# Helical minibinder designs against a hemerythrin-like metal-binding protein

The binder covers a strip of surface where two target helices and a nearby loop meet. The strip has a greasy side, with tryptophan, tyrosine, valine and cysteine, and a charged side, where several glutamates stand close to a single lysine. A binder here needs nonpolar side chains for the first and mostly positive ones for the second.

The target is a hemerythrin-like metal-binding protein from an unclassified Magnetospirillum, possibly one domain of a longer chain. Every structure and every outcome below is computed by a structure prediction model; no assay has measured any of it.

Target sequence: MPFGGQAMVEIVWQKWFELGNFRIDSEHRVFLDLVMGLNRDFKAGLTPEKQARSLREILKYAEFHFLSEENMMIDIGYPDRQIHTEEHRKLLATLEASIRRLNAGEDILDEFLTFLYEWFCEHTVGVDYRLAQFIAARPG

The starting binder is a 93-residue minibinder.

Starting binder sequence: MRKALLRELLDLMRDFLDEVRSNPNISEAELIEKQKEFFRKYFKIKRKFRADDEEDDDDLDELYREIRSQAIEVSEYVGLLPDMLVSAVRRRR

Backbone model:
């Protein structure tokens, strides 16, 4: 089993991220692909302007993805919707703050990429996993 | 409280390694479930560390070394870097 844990800047999709829900897993793959792209651009030394545009793209995708999940949670009467939505709100606030810091010239991307990947891992095995299980247990 | 949290993290890492190594024919699906369970517990501990402001004590040096050693071994099974696994517990100066 190849577990290639290398330099801390290696951000890759792991099989244990899979929740078994096609829509959630697909949207998570897009999210992580955007993060991986920013990580590669950062390491390649692209301009802060390009980095800010990439981070803004991640913000917009996260907004869409979170709205999509929240609408699903409303439609199915998900009992833990408020707890789940609060985690979404906190990340969006952090993304907005990070964009402001990057635009102000702060050197934040290495720390932020590490945070974002860790957030993704935590959110996925926590609240997203519980949502995916709730959906799978529904009749029909 | 900081020593107890470090012990809890070390025990989690040791228990994970014992579980996966005791079943050398573990299926991919079984390994994935153990990886998910490991991270659910790991993040609970990490949240407790975020809330803890105690400064480090020199008596904890051995515990930090053991945790880093186990994190290197855990990283081989979970695909995250050892430094990410110990980021919340880095010594503060």
């Amino acid at each position: 089993m190849p577990f290639g844990g290398q330099a801390m800047v290696e951000i890759v999709w792991q099989k244990w991220f899979e929740l078994g829900n096609f829509r959630i897993d697909s949207e998570h793959r897009v999210f992580l692909d955007l993060v991986m792209g920013l990580n590669r651009d950062f390491k390649a030394g692209l301009t802060p302007e390009k980095q800010a545009r990439s981070l803004r793209e991640i913000l917009k995708y996260a907004e869409f993805h979170f709205l999509s999940e929240e609408n699903m949670m409303i439609d199915i009467g998900y009992p833990d919707r408020q707890i789940h939505t609060e985690e979404h709100r906190k990340l969006l606030a952090t993304l907005e703050a990070s964009i402001r810091r990057l635009n102000a010239g702060e050197d934040i991307l290495d720390e932020f990429l590490t945070f974002l990947y860790e957030w993704f891992c935590e959110h996925t095995v926590g609240v997203d996993y519980r949502l995916a299980q709730f959906i799978a247990a529904r009749p029909g | 409280m900081r020593k107890a949290l470090l012990r809890e993290l070390l025990d989690l890492m040791r228990d994970f390694l014992d579980e996966v190594r005791s079943n050398p024919n573990i299926s991919e699906a079984e390994l994935i479930e153990k990886q998910k369970e490991f991270f659910r517990k790991y993040f609970k501990i990490k949240r407790k560390f975020r809330a803890d402001d105690e400064e480090d004590d020199d008596d904890l040096d051995e515990l930090y070394r053991e945790i880093r050693s186990q994190a290197i071994e855990v990283s081989e099974y979970v695909g995250l870097l050892p430094d990410m696994l110990v980021s919340a517990v880095r010594r503060r100066r």

In the starting model, binder helix 2 does most of the work. Its I32, Q35, K36 and F39 lie against the target's W16, while F43 reaches C121, E122 and V125. Around them, E28 forms a salt bridge with the target's K15, K46 pairs with E118, and R47 and R50 pair with E122. A second contact comes from the loop after helix 3, where G79 meets Q14 and L80 covers W16 and Y117, and from M84 at helix 4, which also touches Y117.

## K36R

The first design replaces K36, in the middle of helix 2, with arginine, and it is predicted to bind more tightly than the parent sequence. The old lysine lies on the target's W16 and hydrogen-bonds to the backbone of E18. R36 keeps both contacts, adds a hydrogen bond to the backbone of W16, and reaches V125 and Y129. Arginine's larger group, with more hydrogen-bonding capacity, probably helps, although the whole pose also shifts. R36 joins the parent sequence.

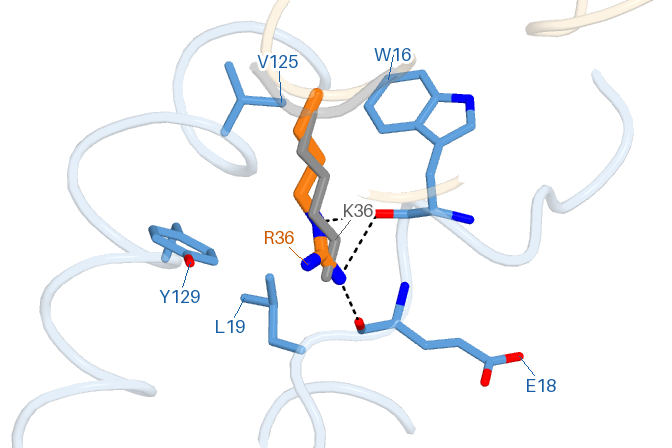
Close-up of K36R, with the old side chain gray, the new one orange and target residues W16, E18, L19, V125 and Y129 blue. Each close-up shows one of several predicted models, with close polar atoms joined by dashes; the description keeps to bonds found in a majority of the models.

## M84D

This design puts aspartate at position 84 in helix 4, and its predicted affinity is essentially unchanged. In the current parent sequence M84 has no lasting contact with the target, and D84 has none either. The pose moves and L80 loses its touch on the target's V9, yet the prediction hardly responds. With nothing touching the target at this position, a neutral result is unsurprising. M84 stays.

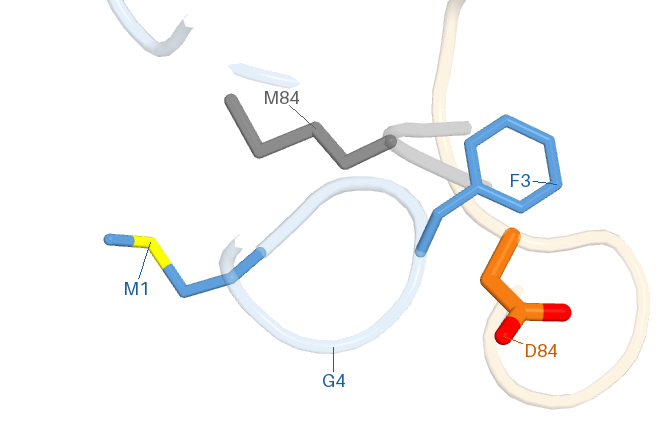
Close-up of M84D, with the old binder laid onto the new pose and target residues M1, F3 and G4 drawn.

## F43R

Here arginine takes the place of F43 on helix 2, and the design is expected to be a far weaker binder. F43 rests against the target's E118, C121 and E122. R43 hydrogen-bonds to the backbone of E122 and still lies against that residue, but it no longer covers C121 or E118. The salt bridge from R47 to E122 also disappears, while F39 moves over to C121 and E122. A likely reason is that a charged side chain is a poor substitute for a nonpolar aromatic ring beside C121. The parent sequence keeps F43.

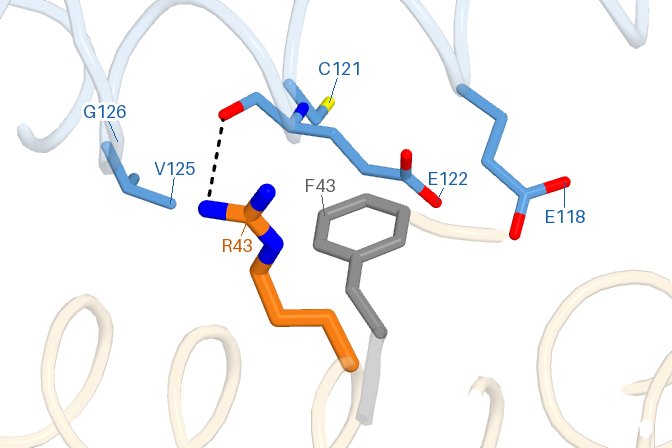
Close-up of F43R, with target residues E118, C121, E122, V125 and G126 drawn.

## G79M

Methionine replaces G79 in the loop between helices 3 and 4, and the design scores level with the parent sequence. G79 only grazes the target's Q14. M79 lies against I11, Q14 and Y117, and its backbone hydrogen-bonds to Q14 and Y117. Against those gains, the pose shifts, V78 loses its backbone hydrogen bond to W16, and R50 loses its salt bridge with E118. The gains and losses may roughly cancel. G79 is retained.

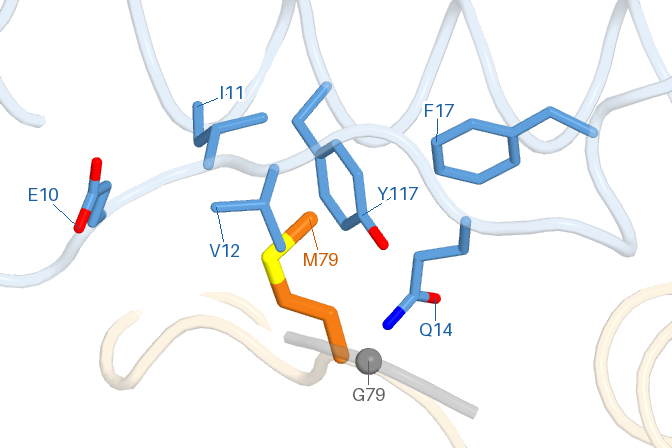
Close-up of G79M, with target residues E10, I11, V12, Q14, F17 and Y117 drawn.

## I32A

Shortening I32 to alanine, near the start of the helix 2 contact, leaves predicted affinity about where it was. Both side chains rest against the target's K15 and W16. Elsewhere the pose shifts: M84 gains Y117, while R50 loses E118 and L80 loses both V9 and its backbone hydrogen bond to Y117. Alanine is smaller but still nonpolar, which may be enough here. I32 remains in the parent sequence.

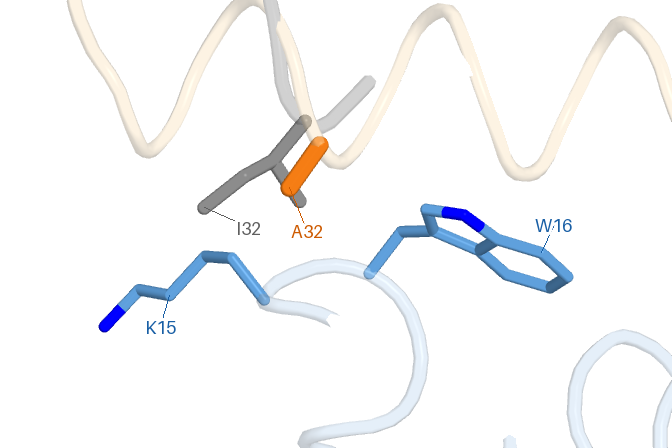
Close-up of I32A, with target residues K15 and W16 drawn.

## F39L/M84F

Two substitutions arrive together, leucine for F39 on helix 2 and phenylalanine for M84 on helix 4, and the pair is predicted to stabilize the complex relative to the parent sequence. L39 keeps the old contacts with the target's W16 and V125. F84 makes new ones with Y117 and E118, where M84 had nothing lasting. L80 now lies on W16, though R50 gives up its salt bridge with E118. The new aromatic contact is a plausible source of the gain, but neither substitution is tested alone. Both carry forward.

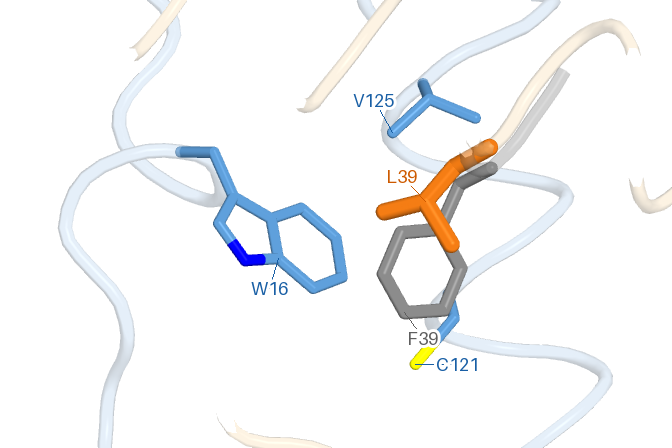
Close-up of F39L, with target residues W16, C121 and V125 drawn.

## K44A

Alanine replaces K44 on helix 2, and the prediction does not move in any meaningful way. K44 has no lasting contact with the target, and neither does A44. Removing a charge that meets no partner appears to cost nothing here. The parent sequence continues with K44.

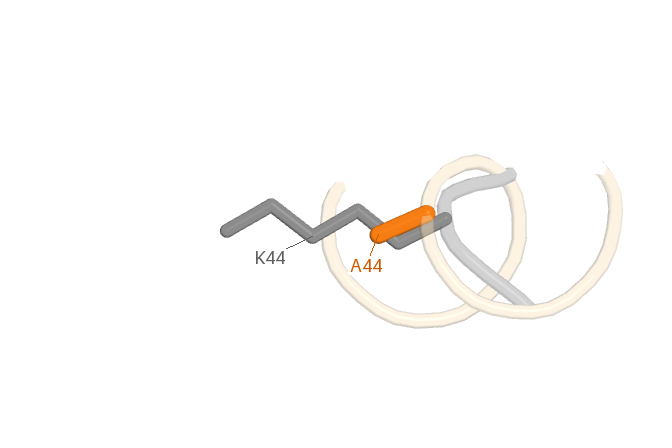
Close-up of K44A, where no target residue is close enough to be drawn.

## I32V/L39Y

This design trims I32 to valine and turns L39 into tyrosine, both on helix 2; it scores below the parent sequence. On paper the contacts survive: V32 still meets the target's K15 and W16, and Y39 still meets W16 and V125. The neighboring Y42 even gains a hydrogen bond to E118. The contacts therefore do not explain the drop, and the pairing hides which substitution causes it. I32A was neutral in an earlier parent sequence, which casts more suspicion on Y39 without settling the matter. Neither change is kept.

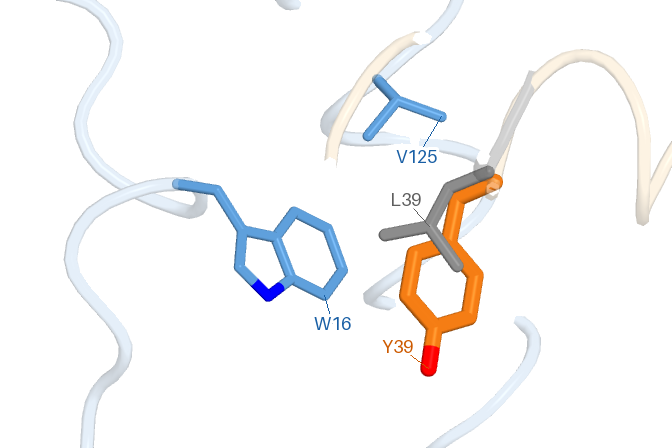
Close-up of L39Y, with target residues W16 and V125 drawn.

## F43H

Position 43 now receives histidine, and predicted affinity falls by a large margin. F43 covers the target's C121 and E122; H43 holds on to E122 alone. Histidine is aromatic, but it is smaller and more polar than phenylalanine. As with F43R, the contact with C121 is lost, which suggests that this spot calls for a large nonpolar side chain. F43 stays in place.

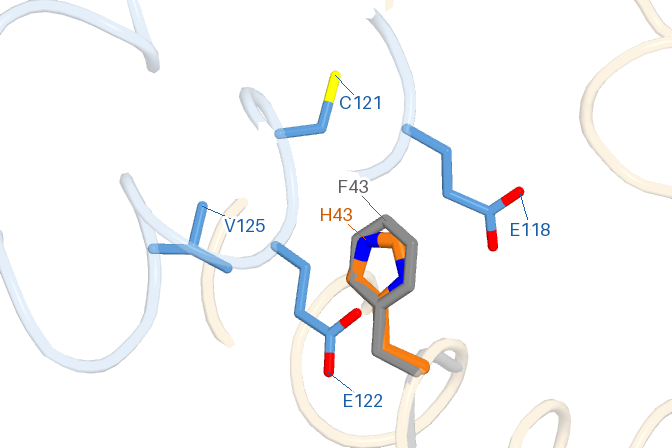
Close-up of F43H, with target residues E118, C121, E122 and V125 drawn.

## R36A

Cutting R36 back to alanine gives a design that is predicted to bind more weakly. R36 hydrogen-bonds to the backbone of the target's W16 and E18 and lies against Y129. A36 has only a faint touch on V125. Alanine's side chain cannot hydrogen-bond, so losing those two links is the likely cost. The parent sequence holds on to R36.

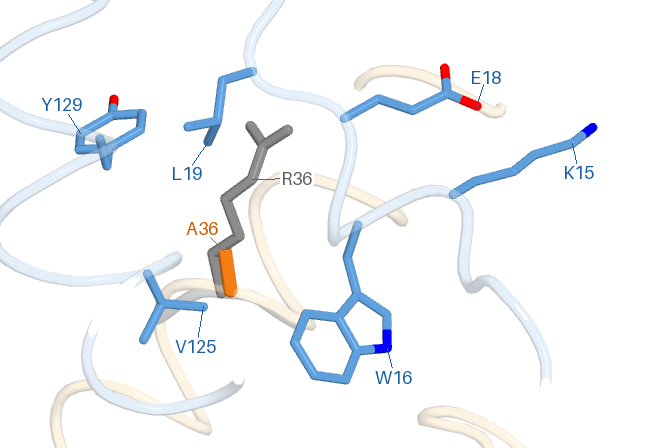
Close-up of R36A, with target residues K15, W16, E18, L19, V125 and Y129 drawn.

## G79L

Leucine at loop position 79 is predicted to destabilize the complex. L79 rests against the target's I11 and Q14, and its backbone hydrogen-bonds to Y117, so it touches more than G79 does. The pose shifts, however, and V78 loses its backbone hydrogen bond to W16. The same loss accompanied the neutral G79M, so it cannot be the whole explanation. At this position, added nonpolar contact does not bring a predicted gain. G79 is kept.

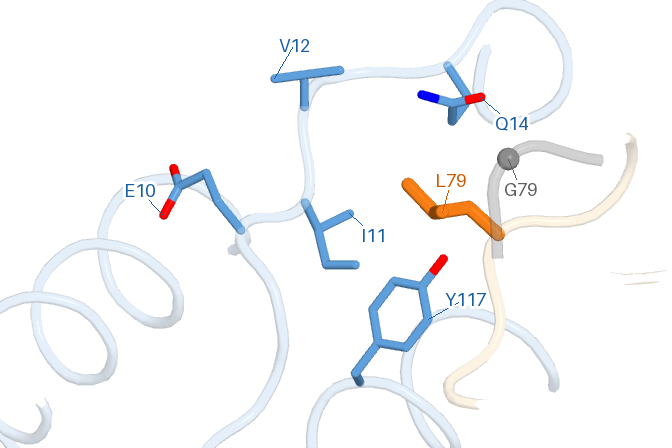
Close-up of G79L, with target residues E10, I11, V12, Q14 and Y117 drawn.

## R36D

Aspartate replaces R36, reversing the charge, and the design scores far below the parent sequence. The model does not settle on a trustworthy placement for this complex, so D36 has no contacts worth reading. A negative side chain near the target's E18 probably meets repulsion where arginine found hydrogen bonds. R36 remains.

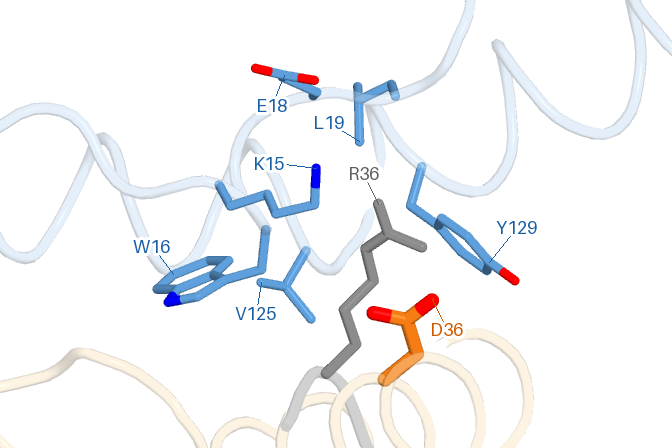
Close-up of R36D, with target residues K15, W16, E18, L19, V125 and Y129 drawn.

## R36H

With histidine at position 36, the design is predicted to bind about as well as the parent sequence. H36 keeps the hydrogen bond to the backbone of the target's W16 but gives up the one to E18. It lies against W16, V125 and Y129. A ring that can both hydrogen-bond and pack may be an adequate stand-in for arginine. It brings no clear gain, so R36 is not replaced.

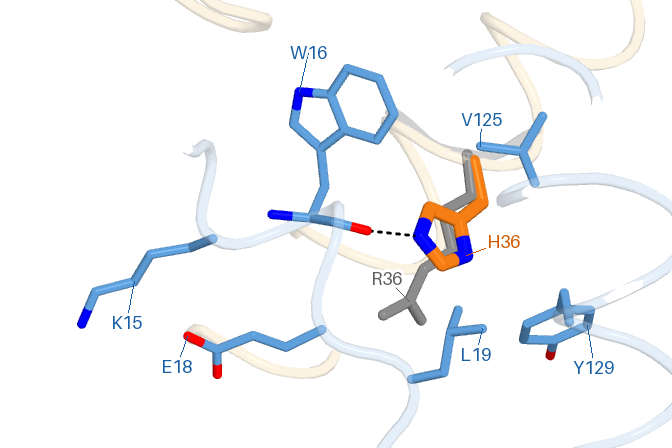
Close-up of R36H, with target residues K15, W16, E18, L19, V125 and Y129 drawn.

## L39M

Methionine for L39 makes no real difference to the prediction. Both side chains rest on the target's W16 and V125. They are similar in size and both nonpolar, so the even result fits. L39 continues in the parent sequence.

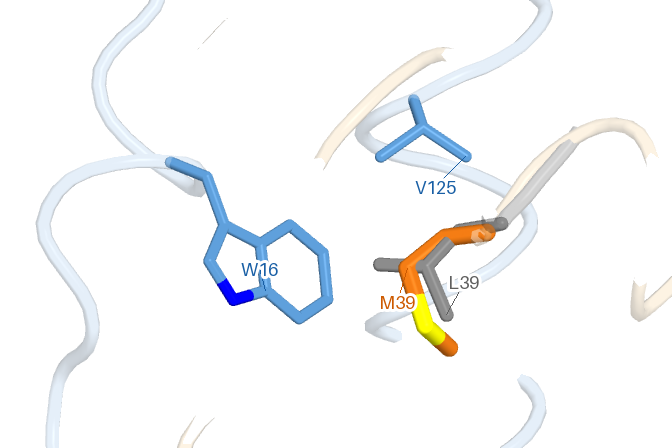
Close-up of L39M, with target residues W16 and V125 drawn.

## R36K

Lysine returns to position 36, this time beside L39 and F84, and the design is expected to be a weaker binder. K36 keeps the hydrogen bond to the backbone of the target's E18 and lies against W16 and Y129, but the link to the W16 backbone is gone. Positive charge alone therefore seems insufficient; the W16 link, which histidine preserves, may matter more. R36 is retained.

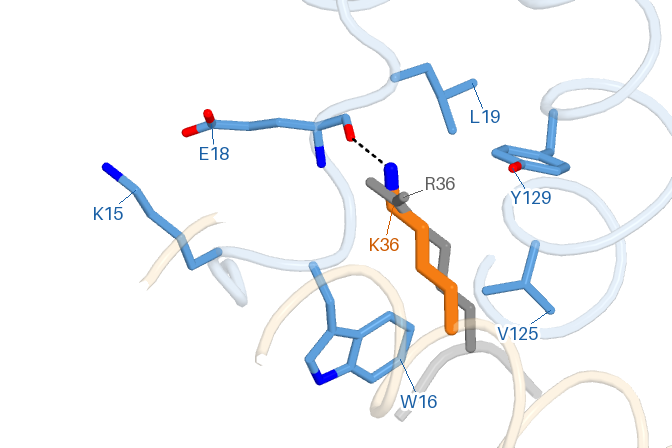
Close-up of R36K, with target residues K15, W16, E18, L19, V125 and Y129 drawn.

## R40Q

Glutamine replaces R40, one turn along helix 2 from R36, and predicted affinity holds steady. Q40 still hydrogen-bonds to the backbone of the target's V125 and rests against that residue, losing only the contact with Y129. The shared hydrogen bond may be what counts, with the positive charge dispensable. The parent sequence keeps R40.

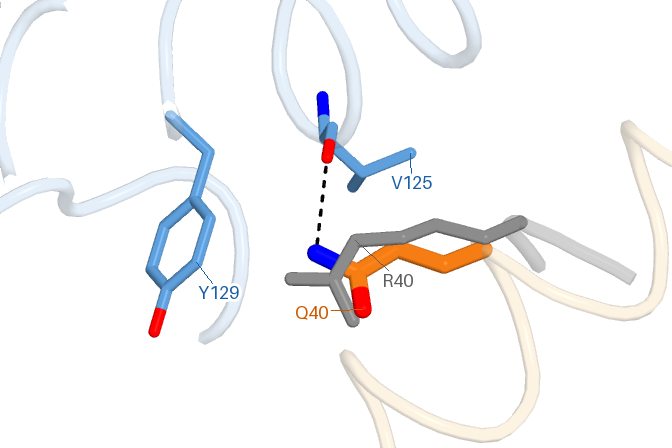
Close-up of R40Q, with target residues V125 and Y129 drawn.

## L80K/F84H

Lysine replaces L80 in the loop while histidine replaces F84 on helix 4, and this design is predicted to bind more weakly. L80 had covered the target's W16 and Y117; K80 only brushes Q6, V9, E10 and Y117. F84 had rested on Y117 and E118, and H84 finds no lasting contact. P82 moves onto those same two residues without rescuing the prediction. Trading two nonpolar side chains for polar ones probably weakens this greasy patch, but the shares of the two substitutions cannot be separated. L80 and F84 both stay.

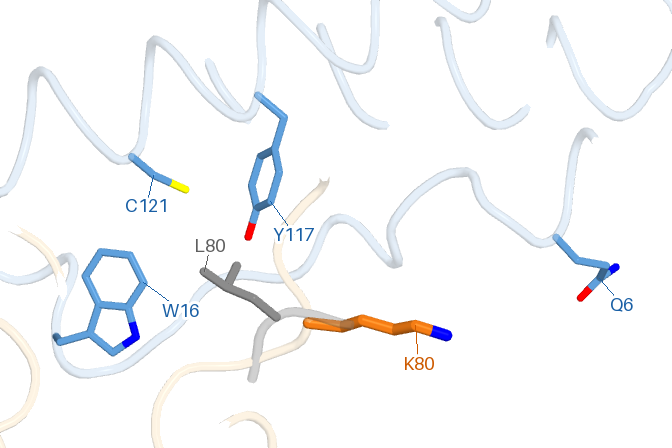
Close-up of L80K, with target residues Q6, W16, Y117 and C121 drawn.

## A88G

Glycine replaces A88 in a loop near the binder's C-terminal end, and predicted affinity rises. Neither A88 nor G88 has a lasting contact with the target, so the interface offers no explanation for the gain. G88 enters the parent sequence.

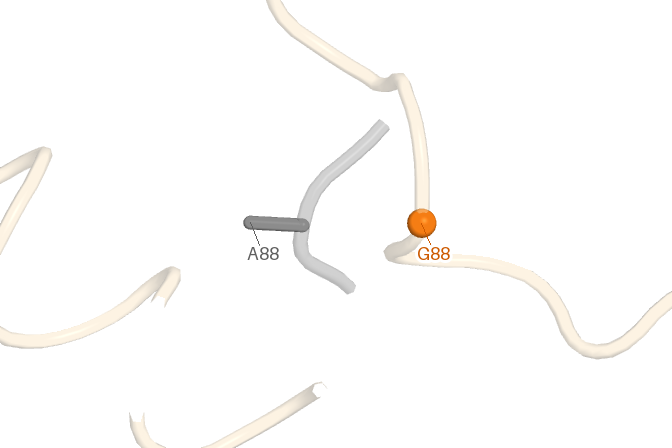
Close-up of A88G, where no target residue is close enough to be drawn.

## The final sequence

The best design overall carries K36R, F39L, M84F and A88G, and is predicted to bind far more tightly than the starting binder.

Final binder sequence: MRKALLRELLDLMRDFLDEVRSNPNISEAELIEKQREFLRKYFKIKRKFRADDEEDDDDLDELYREIRSQAIEVSEYVGLLPDFLVSGVRRRR

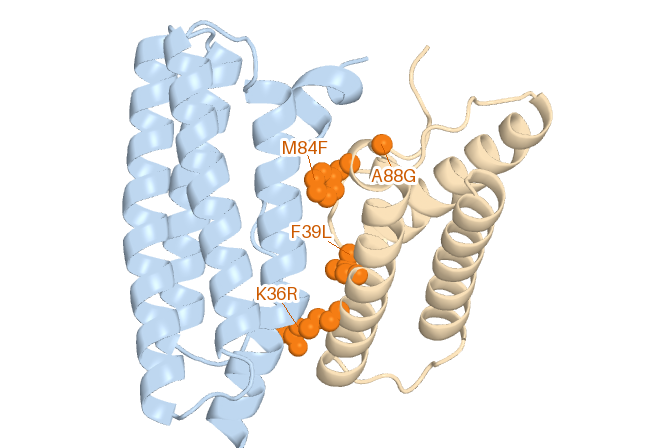
The whole final complex, with the target pale blue, the binder pale orange and the side chains that differ from the start shown as orange spheres.

## What this target wants from a binder

The predictions favor a helix laid along the target's W16, C121 and V125, with a nonpolar loop and helix end covering Y117. Position 43 is the most demanding greasy spot tested: phenylalanine serves there, while arginine and histidine both cost heavily. Position 39 accepts leucine or methionine against W16 and V125; tyrosine is doubtful, having been tried only alongside I32V. Position 32 tolerates alanine.

Position 36 needs a side chain that can hydrogen-bond to the backbone of W16. Arginine does this and histidine is a fair substitute, whereas lysine and alanine fall short and aspartate is the one to avoid. At position 40, glutamine does as well as arginine. The salt bridges from E28 to K15, K46 to E118 and R47 to E122 persist in the final model and match the target's charges, but none of those binder residues was varied.

Around Y117, nonpolar side chains at positions 80 and 84 look favorable, though the evidence comes from paired substitutions. Glycine at 79 is a sound choice: methionine adds contacts without benefit, and leucine does worse. Position 44 is free to change, and the gain from glycine at 88 is a reminder that contacts do not account for everything in these predictions.